A nanobody against a substrate-binding domain from Sandarakinorhabdus limnophila

The starting design is a 123-residue nanobody that sits against a loop-rich patch of its target, a substrate-binding domain-containing protein from Sandarakinorhabdus limnophila. Nothing here is measured in a laboratory: the structures, and the verdict on every mutation, come from computation.

Target sequence: MDAERVIARERLGLVGPPGLLHRPLRFPQDLTNLPVLLPAKGLDIRTGFDQLLDQAGIQPIILAEVDDMAMLRLLARSSDALTLVPPIVVKDELAAGTLVEVFTIPGLTEEFHAITQRRRFPNPLLRELLEG

Starting nanobody: QVQLQESGGGLVQAGGSLRVSCAASGRTSRIRTMAWFRQAPGKEREFLAAMNAAGAASYGDSVRGRFTISRDYAKNSVDLQLDGLRPEDTAVYYCAALEGYGIDIDEEDVAYWGQGTQVTVSS

In silico complex, binder last:
């Protein structure tokens, strides 16, 4: 029997290296011409994000789609693009200033679950982030 | 640190075409957007077109459909094709380089300017 309990709710944001934008991001219209890194389709956070963009008719330039938060963090560190991610996933980069959060997505959150017998993917980076 | 050099200006008859080019040199790795502006005597500088490193382009209203921005990888340049030229297109044409990805360009966002190339359209 799988037991599922929400242990954290984290907001979603757009993060990127400093200097990508000269002025504050107007969401979602400014995304049309920007390179982005996204969680893969089928993930709950991607579905919510896609709905916001579809409602506005916005299509960003998608550089990559990944299904692993650890890979998403590694690409965010090395790419000249905006990344859709919970900021806690990149907390060290935000603290160091090598990434900055340019926008918090209103009404969109990621739930972290304590699933003792069910994991969709091994994610040792997520484990480290939750433990501190 | 970044130098921009325009070329391709000159005298052309109304209805004619010109291609102006902008070569960037120096520390270009932080340049994310290239743009073209123009300034006629006694007028404010006017945005014409921009293209960012991801390939997105935008155009000013006065030139939409007549001017085309593109990259020329053989020349390592960003070009503006000027078609259907009219005497009111007479101006100095300036290349601009920006460090941000935005293609909705304010003049204040420009990090580097070229010296300009004269385009003169006669009737």
């Amino acid at each position: 029997m799988d037991a599922e309990r929400v242990i954290a709710r984290e907001r979603l944001g757009l993060v990127g290296p400093p200097g990508l934008l000269h002025r504050p991001l107007r969401f979602p219209q400014d995304l049309t011409n920007l390179p982005v890194l996204l969680p893969a389709k089928g993930l709950d956070i991607r579905t919510g994000f896609d709905q916001l963009l579809d409602q506005a008719g916005i299509q960003p330039i998608i550089l990559a789609e990944v299904d692993d938060m650890a890979m998403l963090r590694l690409l965010a560190r090395s790419s000249d693009a905006l990344t859709l991610v919970p900021p806690i996933v990149v907390k060290d980069e935000l603290a160091a200033g090598t990434l900055v959060e340019v926008f918090t997505i209103p009404g969109l959150t990621e739930e972290f679950h304590a699933i003792t017998q069910r994991r969709r993917f091994p994610n040792p980076l997520l484990r480290e982030l939750l433990e501190g | 640190q970044v130098q921009l050099q325009e070329s391709g200006g000159g005298l052309v008859q109304a209805g004619g075409s010109l291609r102006v080019s902008c070569a960037a040199s120096g520390r270009t790795s932080r340049i994310r957007t290239m743009a073209w502006f123009r300034q006629a005597p006694g007028k404010e500088r006017e945005f014409l077109a921009a293209m960012n490193a991801a390939g997105a382009a935008s155009y000013g209203d006065s030139v939409r459909g007549r001017f085309t921005i593109s990259r020329d990888y053989a020349k390592n340049s960003v070009d503006l094709q000027l078609d259907g030229l009219r005497p009111e297109d007479t101006a100095v044409y300036y290349c601009a380089a920006l460090e941000g990805y935005g293609i909705d360009i304010d003049e204040e966002d420009v990090a580097y300017w070229g010296q300009g190339t004269q385009v003169t359209v006669s009737s």

Residues are numbered sequentially along each chain, without an antibody numbering scheme. In the nanobody's CDR1, Arg32 reaches the target's Gly19, Leu20 and Asp80. In CDR2, Asn52 and Ala56 meet the target's Asn33. From CDR3, Tyr101 lies among the target's Leu20, Leu34, Pro35 and Asp80, Ile103 touches Asn33, and Asp106 and Asp109 form salt bridges with Arg23. Each candidate is made from the working design, the best one so far, and compared with it. Mutated residues always belong to the nanobody.

The first candidate is Tyr101→Lys. The tyrosine rests against the target's Leu20, Leu34 and Pro35, makes a backbone-to-backbone hydrogen bond with Leu20, and hydrogen-bonds to both the backbone and side chain of Asp80. Predicted affinity decreases, and the starting design stays. The variant cannot be placed reliably on the target. Lysine could in principle pair with Asp80, but a thin, charged chain is probably a poor substitute for a ring among nonpolar neighbours.

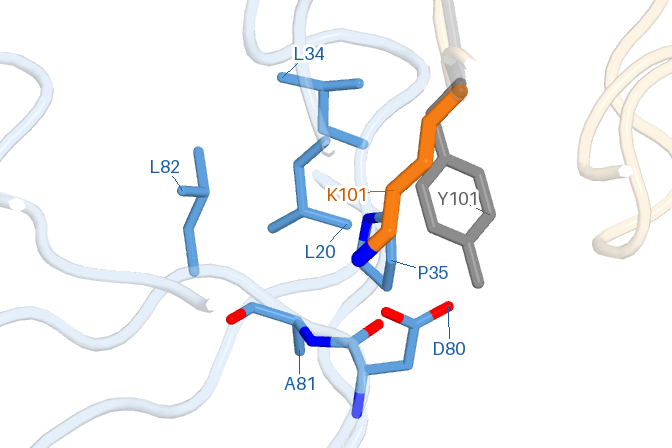
Tyr101→Lys laid onto the earlier pose near Leu20, Leu34, Pro35 and Asp80, with the old side chain gray, the new one orange and target residues blue. These views use one predicted model apiece and draw its polar contacts as dashes; the description keeps to bonds found in a majority of the models.

Gly100→Phe changes a CDR3 residue that only grazes the target's Gly19, Leu20 and His22. This candidate is predicted to bind more tightly and becomes the working design. The new ring lies against the target's Leu21 and His22, while the nanobody's Asp109 loses its contact with His22 and its salt bridge to Arg23. Covering surface that glycine leaves open appears to outweigh those losses.

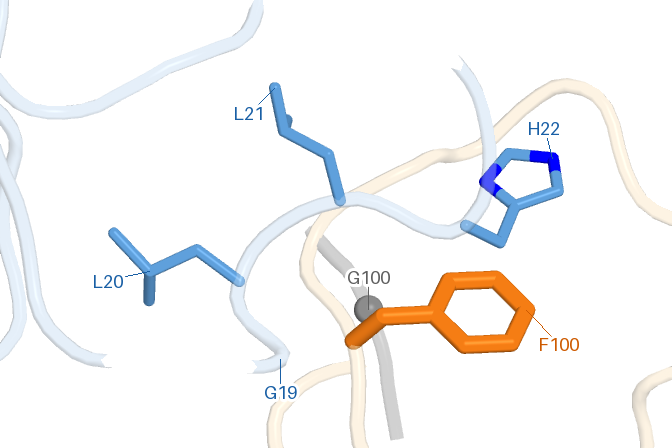
Gly100→Phe beside the target's Gly19, Leu20, Leu21 and His22.

Next comes Asp104→Asn. In the working design, this aspartate forms a salt bridge with the target's Arg23, and its backbone hydrogen-bonds to His22. Predicted affinity falls sharply, so the aspartate is kept. No dependable pose emerges. Because asparagine has nearly the same shape but no charge, the negative charge facing Arg23 is probably what matters.

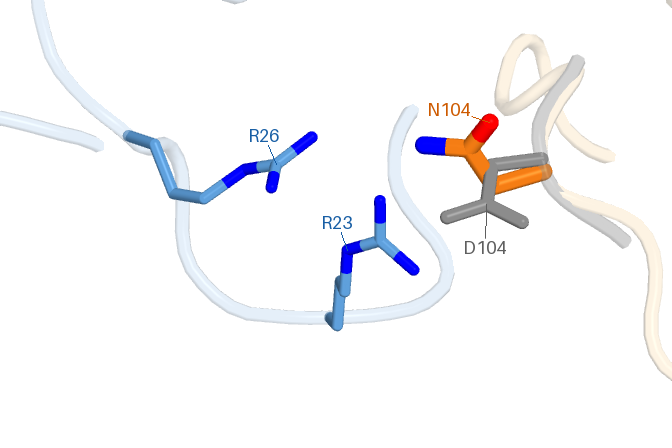
Asp104→Asn laid onto the earlier pose near the target's Arg23 and Arg26.

Arg32→Asn alters CDR1, where the arginine hydrogen-bonds to the backbone of the target's Gly19, leans on Leu20 and forms a salt bridge with Asp80. The mutation is expected to hurt a great deal and is dropped. The modelled placement is uncertain, but a short, neutral amide seems unlikely to span Gly19 and Asp80 as arginine does.

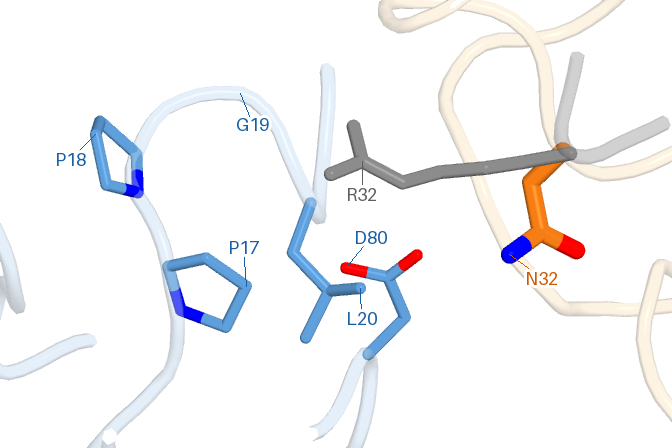
Arg32→Asn with the target's Gly19, Leu20 and Asp80.

Tyr101→Trp enlarges the ring that sits among the target's Leu20, Leu34 and Pro35 and hydrogen-bonds to Asp80. Predicted affinity is much lower, and tyrosine stays. With no trustworthy pose, the reason is conjecture: the indole may be too bulky for the site, and it lacks tyrosine's hydroxyl. Aromatic character alone does not seem sufficient.

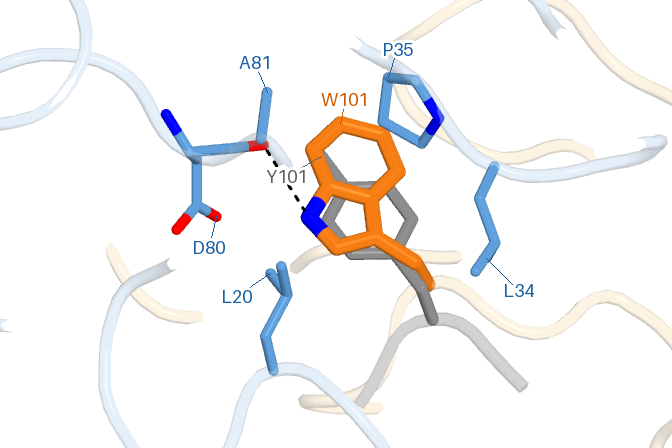
Tyr101→Trp among the target's Leu20, Leu34, Pro35 and Asp80.

Arg32→Lys keeps a positive charge at the position that contacts the target's Gly19, Leu20 and Asp80. The candidate is predicted to bind far more weakly and is set aside. Its position on the target is unresolved. The site probably needs more than charge, since arginine's flat guanidinium group can donate hydrogen bonds to separated partners in a way that lysine's compact amine cannot readily copy.

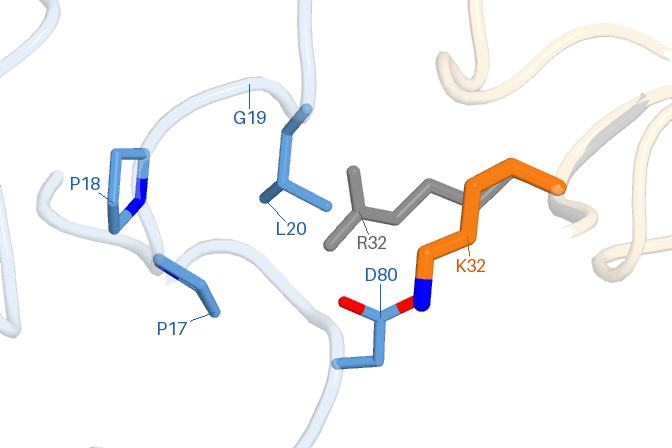
Arg32→Lys laid onto the earlier pose near the target's Gly19, Leu20 and Asp80.

Leu98→Phe lies near the start of CDR3, where the leucine has no persistent contact with the target. Predicted affinity increases, and the mutation joins the working design. Phenylalanine makes no lasting contact either, so the interface does not explain the gain. The ring may support the loop from within the nanobody.

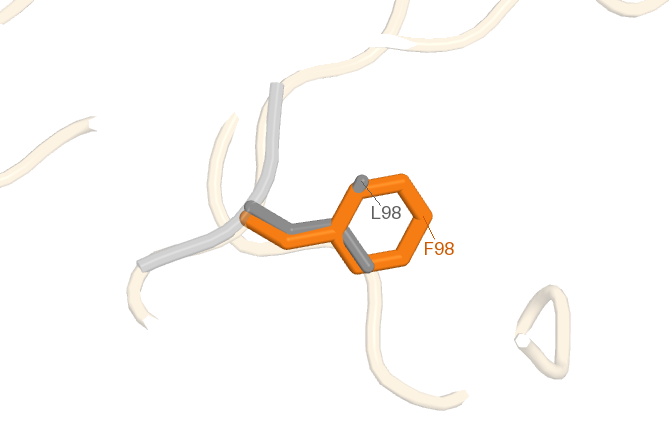
Leu98→Phe, with no target residue close enough to be drawn.

Gly102→Asn replaces a residue that just brushes the target's His22. The change is expected to help and is carried forward. Asn102 touches the target's Leu21 and His22 and hydrogen-bonds to the His22 backbone. The nanobody's Asp109 also regains His22, now with a hydrogen bond, while Asp104 loses its backbone bond to that residue. The benefit could come from the added contacts, or from replacing a flexible glycine and so steadying the loop.

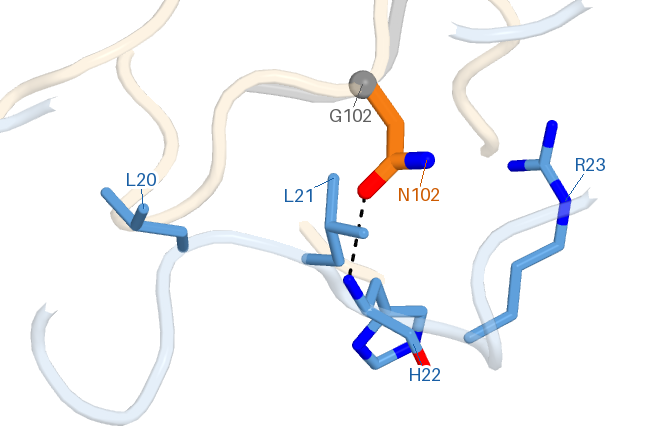
Gly102→Asn beside the target's Leu20, Leu21, His22 and Arg23.

The next candidate combines Glu99→Ser with Asn102→Val. The glutamate only skims the target's Gly19, whereas the asparagine has the contacts with Leu21 and His22 just described. Predicted affinity is higher, and both mutations enter the working design. Ser99 still skims Gly19, and Val102 has no sustained contact with the target. Elsewhere, Ile103 moves from the target's Asn33 to Arg23 and Asp30, and Arg32 settles against Asp80. Tyr101 loses its hydrogen bond to the Asp80 side chain, and Asp109 draws away from His22. The loop may be adopting a better-fitting shape, though neither mutation can be credited alone. The asparagine's contacts appear dispensable.

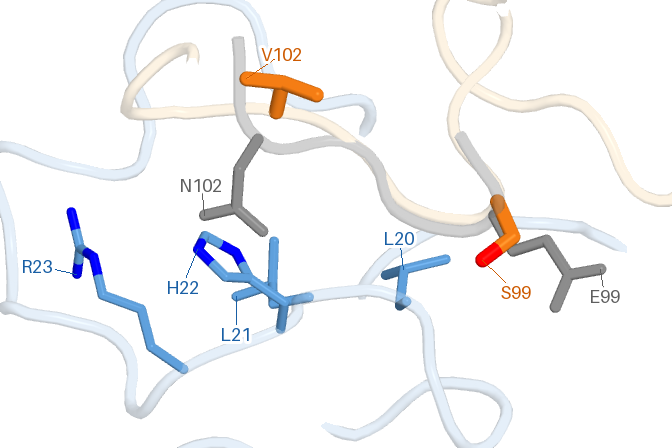
Asn102→Val and Glu99→Ser, with the target's Leu20, Leu21, His22 and Arg23.

Phe100→Ser exchanges the ring lying against the target's Leu21 and His22 for a small polar group. Predicted affinity drops steeply, and phenylalanine is retained. The variant has no well-defined pose. Together with the earlier gain over glycine, this suggests that the position benefits from a large nonpolar surface.

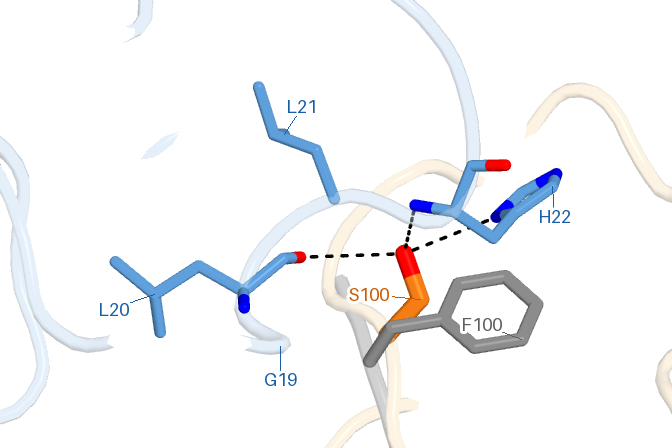
Phe100→Ser beside the target's Gly19, Leu20, Leu21 and His22.

Tyr101→Met is paired with Asp109→Glu. The tyrosine still contacts the target's Leu20, Leu34 and Pro35 and hydrogen-bonds to the backbones of Leu20 and Asp80, while the aspartate hardly reaches His22. This candidate is predicted to bind more weakly, and neither mutation is kept. Met101 preserves the nonpolar contacts and the Leu20 bond, and touches Asp80 without bonding to its backbone. Glu109 hydrogen-bonds to His22, Val102 also meets His22, and Ile103 returns from Arg23 and Asp30 to Asn33. Loss of tyrosine's ring and hydroxyl is a plausible cause, but the two mutations cannot be separated.

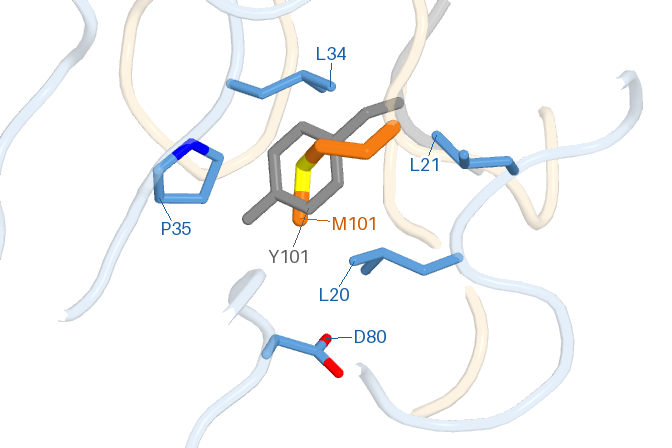
Tyr101→Met among the target's Leu20, Leu21, Leu34, Pro35 and Asp80.

Arg32→Asn and Tyr101→Arg together change two residues that both contact the target's Leu20 and Asp80. The pair is expected to hurt severely, and the working design stands. No credible pose is found. Arg32→Asn alone brought a large predicted loss earlier, so the effect of Arg101 is unclear, beyond its failure to compensate.

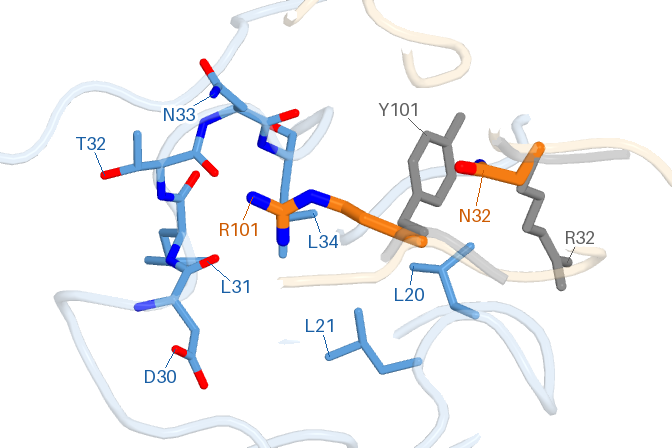
Tyr101→Arg and Arg32→Asn laid onto the earlier pose, with target residues including Leu20, Leu21, Asn33 and Leu34.

Arg32→Gly removes the side chain that links the target's Gly19 backbone to Asp80 across Leu20. Predicted affinity decreases greatly, and arginine remains. The complex is too uncertain to show new contacts. Since even an absent side chain fares poorly, the earlier substitutions probably suffer from missing arginine's interactions more than from any clash.

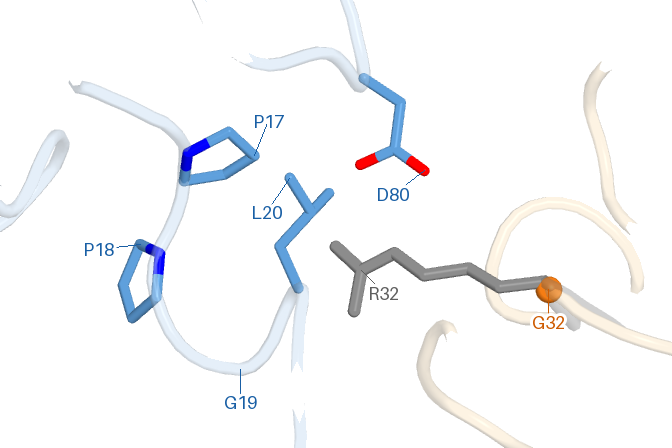
Arg32→Gly laid onto the earlier pose near the target's Gly19, Leu20 and Asp80.

In CDR2, Asn52→Gln is combined with Ala57→Thr. The asparagine hydrogen-bonds to the backbone of the target's Asn33, which the alanine touches only lightly. Predicted affinity is lower, and both mutations are discarded. Gln52 merely grazes Asn33, Leu34 and Pro35, and Thr57 remains peripheral, although Tyr101 recovers its bond to the Asp80 side chain. Glutamine's extra carbon may carry the amide out of hydrogen-bonding position, but a contribution from threonine cannot be excluded.

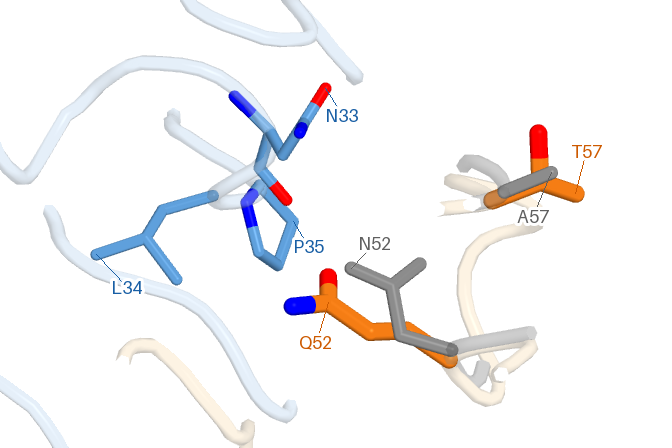
Asn52→Gln and Ala57→Thr beside the target's Asn33, Leu34 and Pro35.

Tyr101→Pro changes both side chain and backbone at the residue that lies against the target's Leu34 and Pro35 and bonds to the backbones of Leu20 and Asp80. The result is predicted to bind much more weakly and is not kept. Its placement is unreliable. Proline lacks tyrosine's reach, has no backbone NH to donate and restricts the loop's shape, any of which could disrupt the site.

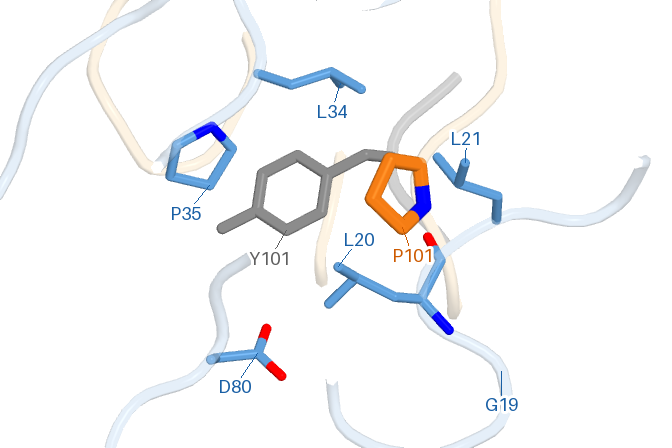
Tyr101→Pro laid onto the earlier pose near the target's Leu20, Leu34, Pro35 and Asp80.

Arg32→Asn returns as a single mutation, now alongside the remodelled CDR3, with the arginine still engaging the target's Gly19, Leu20 and Asp80. Predicted affinity is again far lower, and the working design is unchanged. This time a pose can be examined: Asn32 keeps no regular contact with the target, and Asp104 loses a salt bridge that it has formed with the target's Arg26. Arginine's reach seems to matter despite the changes in CDR3.

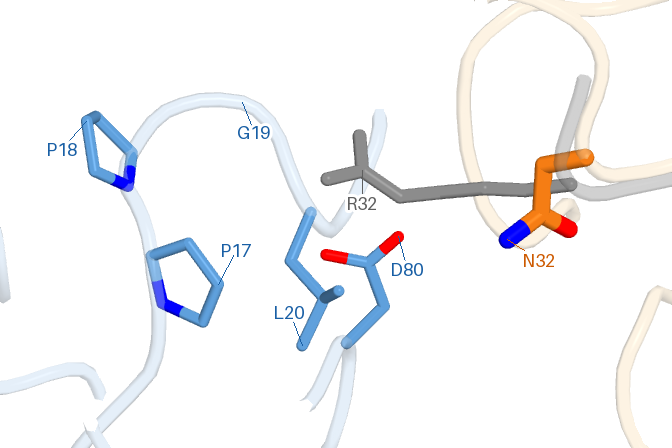
Arg32→Asn in the later working design, with the target's Gly19, Leu20 and Asp80.

Ser99→Asn changes a residue in only glancing contact with the target's Gly19. Predicted affinity is essentially unchanged, so serine stays. Asparagine makes the same marginal contact, which suggests that either small polar residue is acceptable at this edge of the interface.

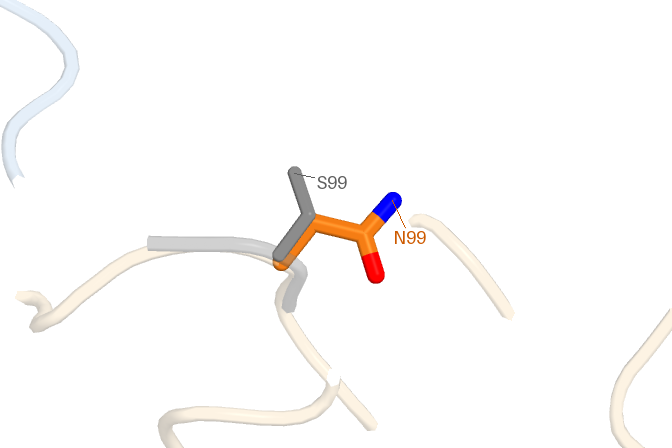
Ser99→Asn, with no target residue close enough to be drawn.

The best design overall carries Leu98→Phe, Glu99→Ser, Gly100→Phe and Gly102→Val, the last reached by way of asparagine. It is predicted to bind far more tightly than the starting design, and its interface is modelled with confidence.

Final nanobody: QVQLQESGGGLVQAGGSLRVSCAASGRTSRIRTMAWFRQAPGKEREFLAAMNAAGAASYGDSVRGRFTISRDYAKNSVDLQLDGLRPEDTAVYYCAAFSFYVIDIDEEDVAYWGQGTQVTVSS

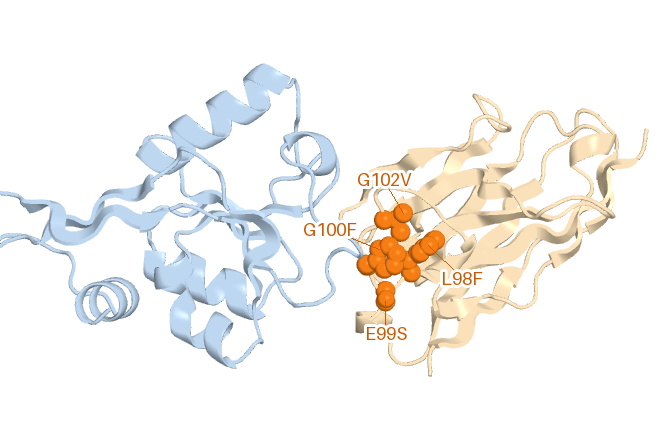
The final complex, with the target pale blue, the nanobody pale orange and the side chains that differ from the start as orange spheres.

For this target, the predictions favor arginine at nanobody position 32, spanning the target's Gly19 backbone and Asp80, and tyrosine at 101, lying among Leu20, Leu34 and Pro35 with hydrogen bonds to the target's backbone. They favor a large nonpolar ring at 100, against Leu21 and His22, and a negative charge at 104, facing Arg23 and Arg26. Around this core, Ile103 meets the target's Arg23 and Asp30, Ala54 meets Pro35 and Ile61, and Ala56 meets Asn33, though none of the three is tested by mutation. Asn52 appears worth keeping for its bond to the Asn33 backbone. Positions with little direct contact also count, with the predictions favoring phenylalanine at 98 and a small polar residue at 99 together with valine at 102. They disfavor shrinking the side chain at 100, neutralizing 104, and replacing Arg32 or Tyr101, even with relatives as close as lysine for the arginine or tryptophan for the tyrosine.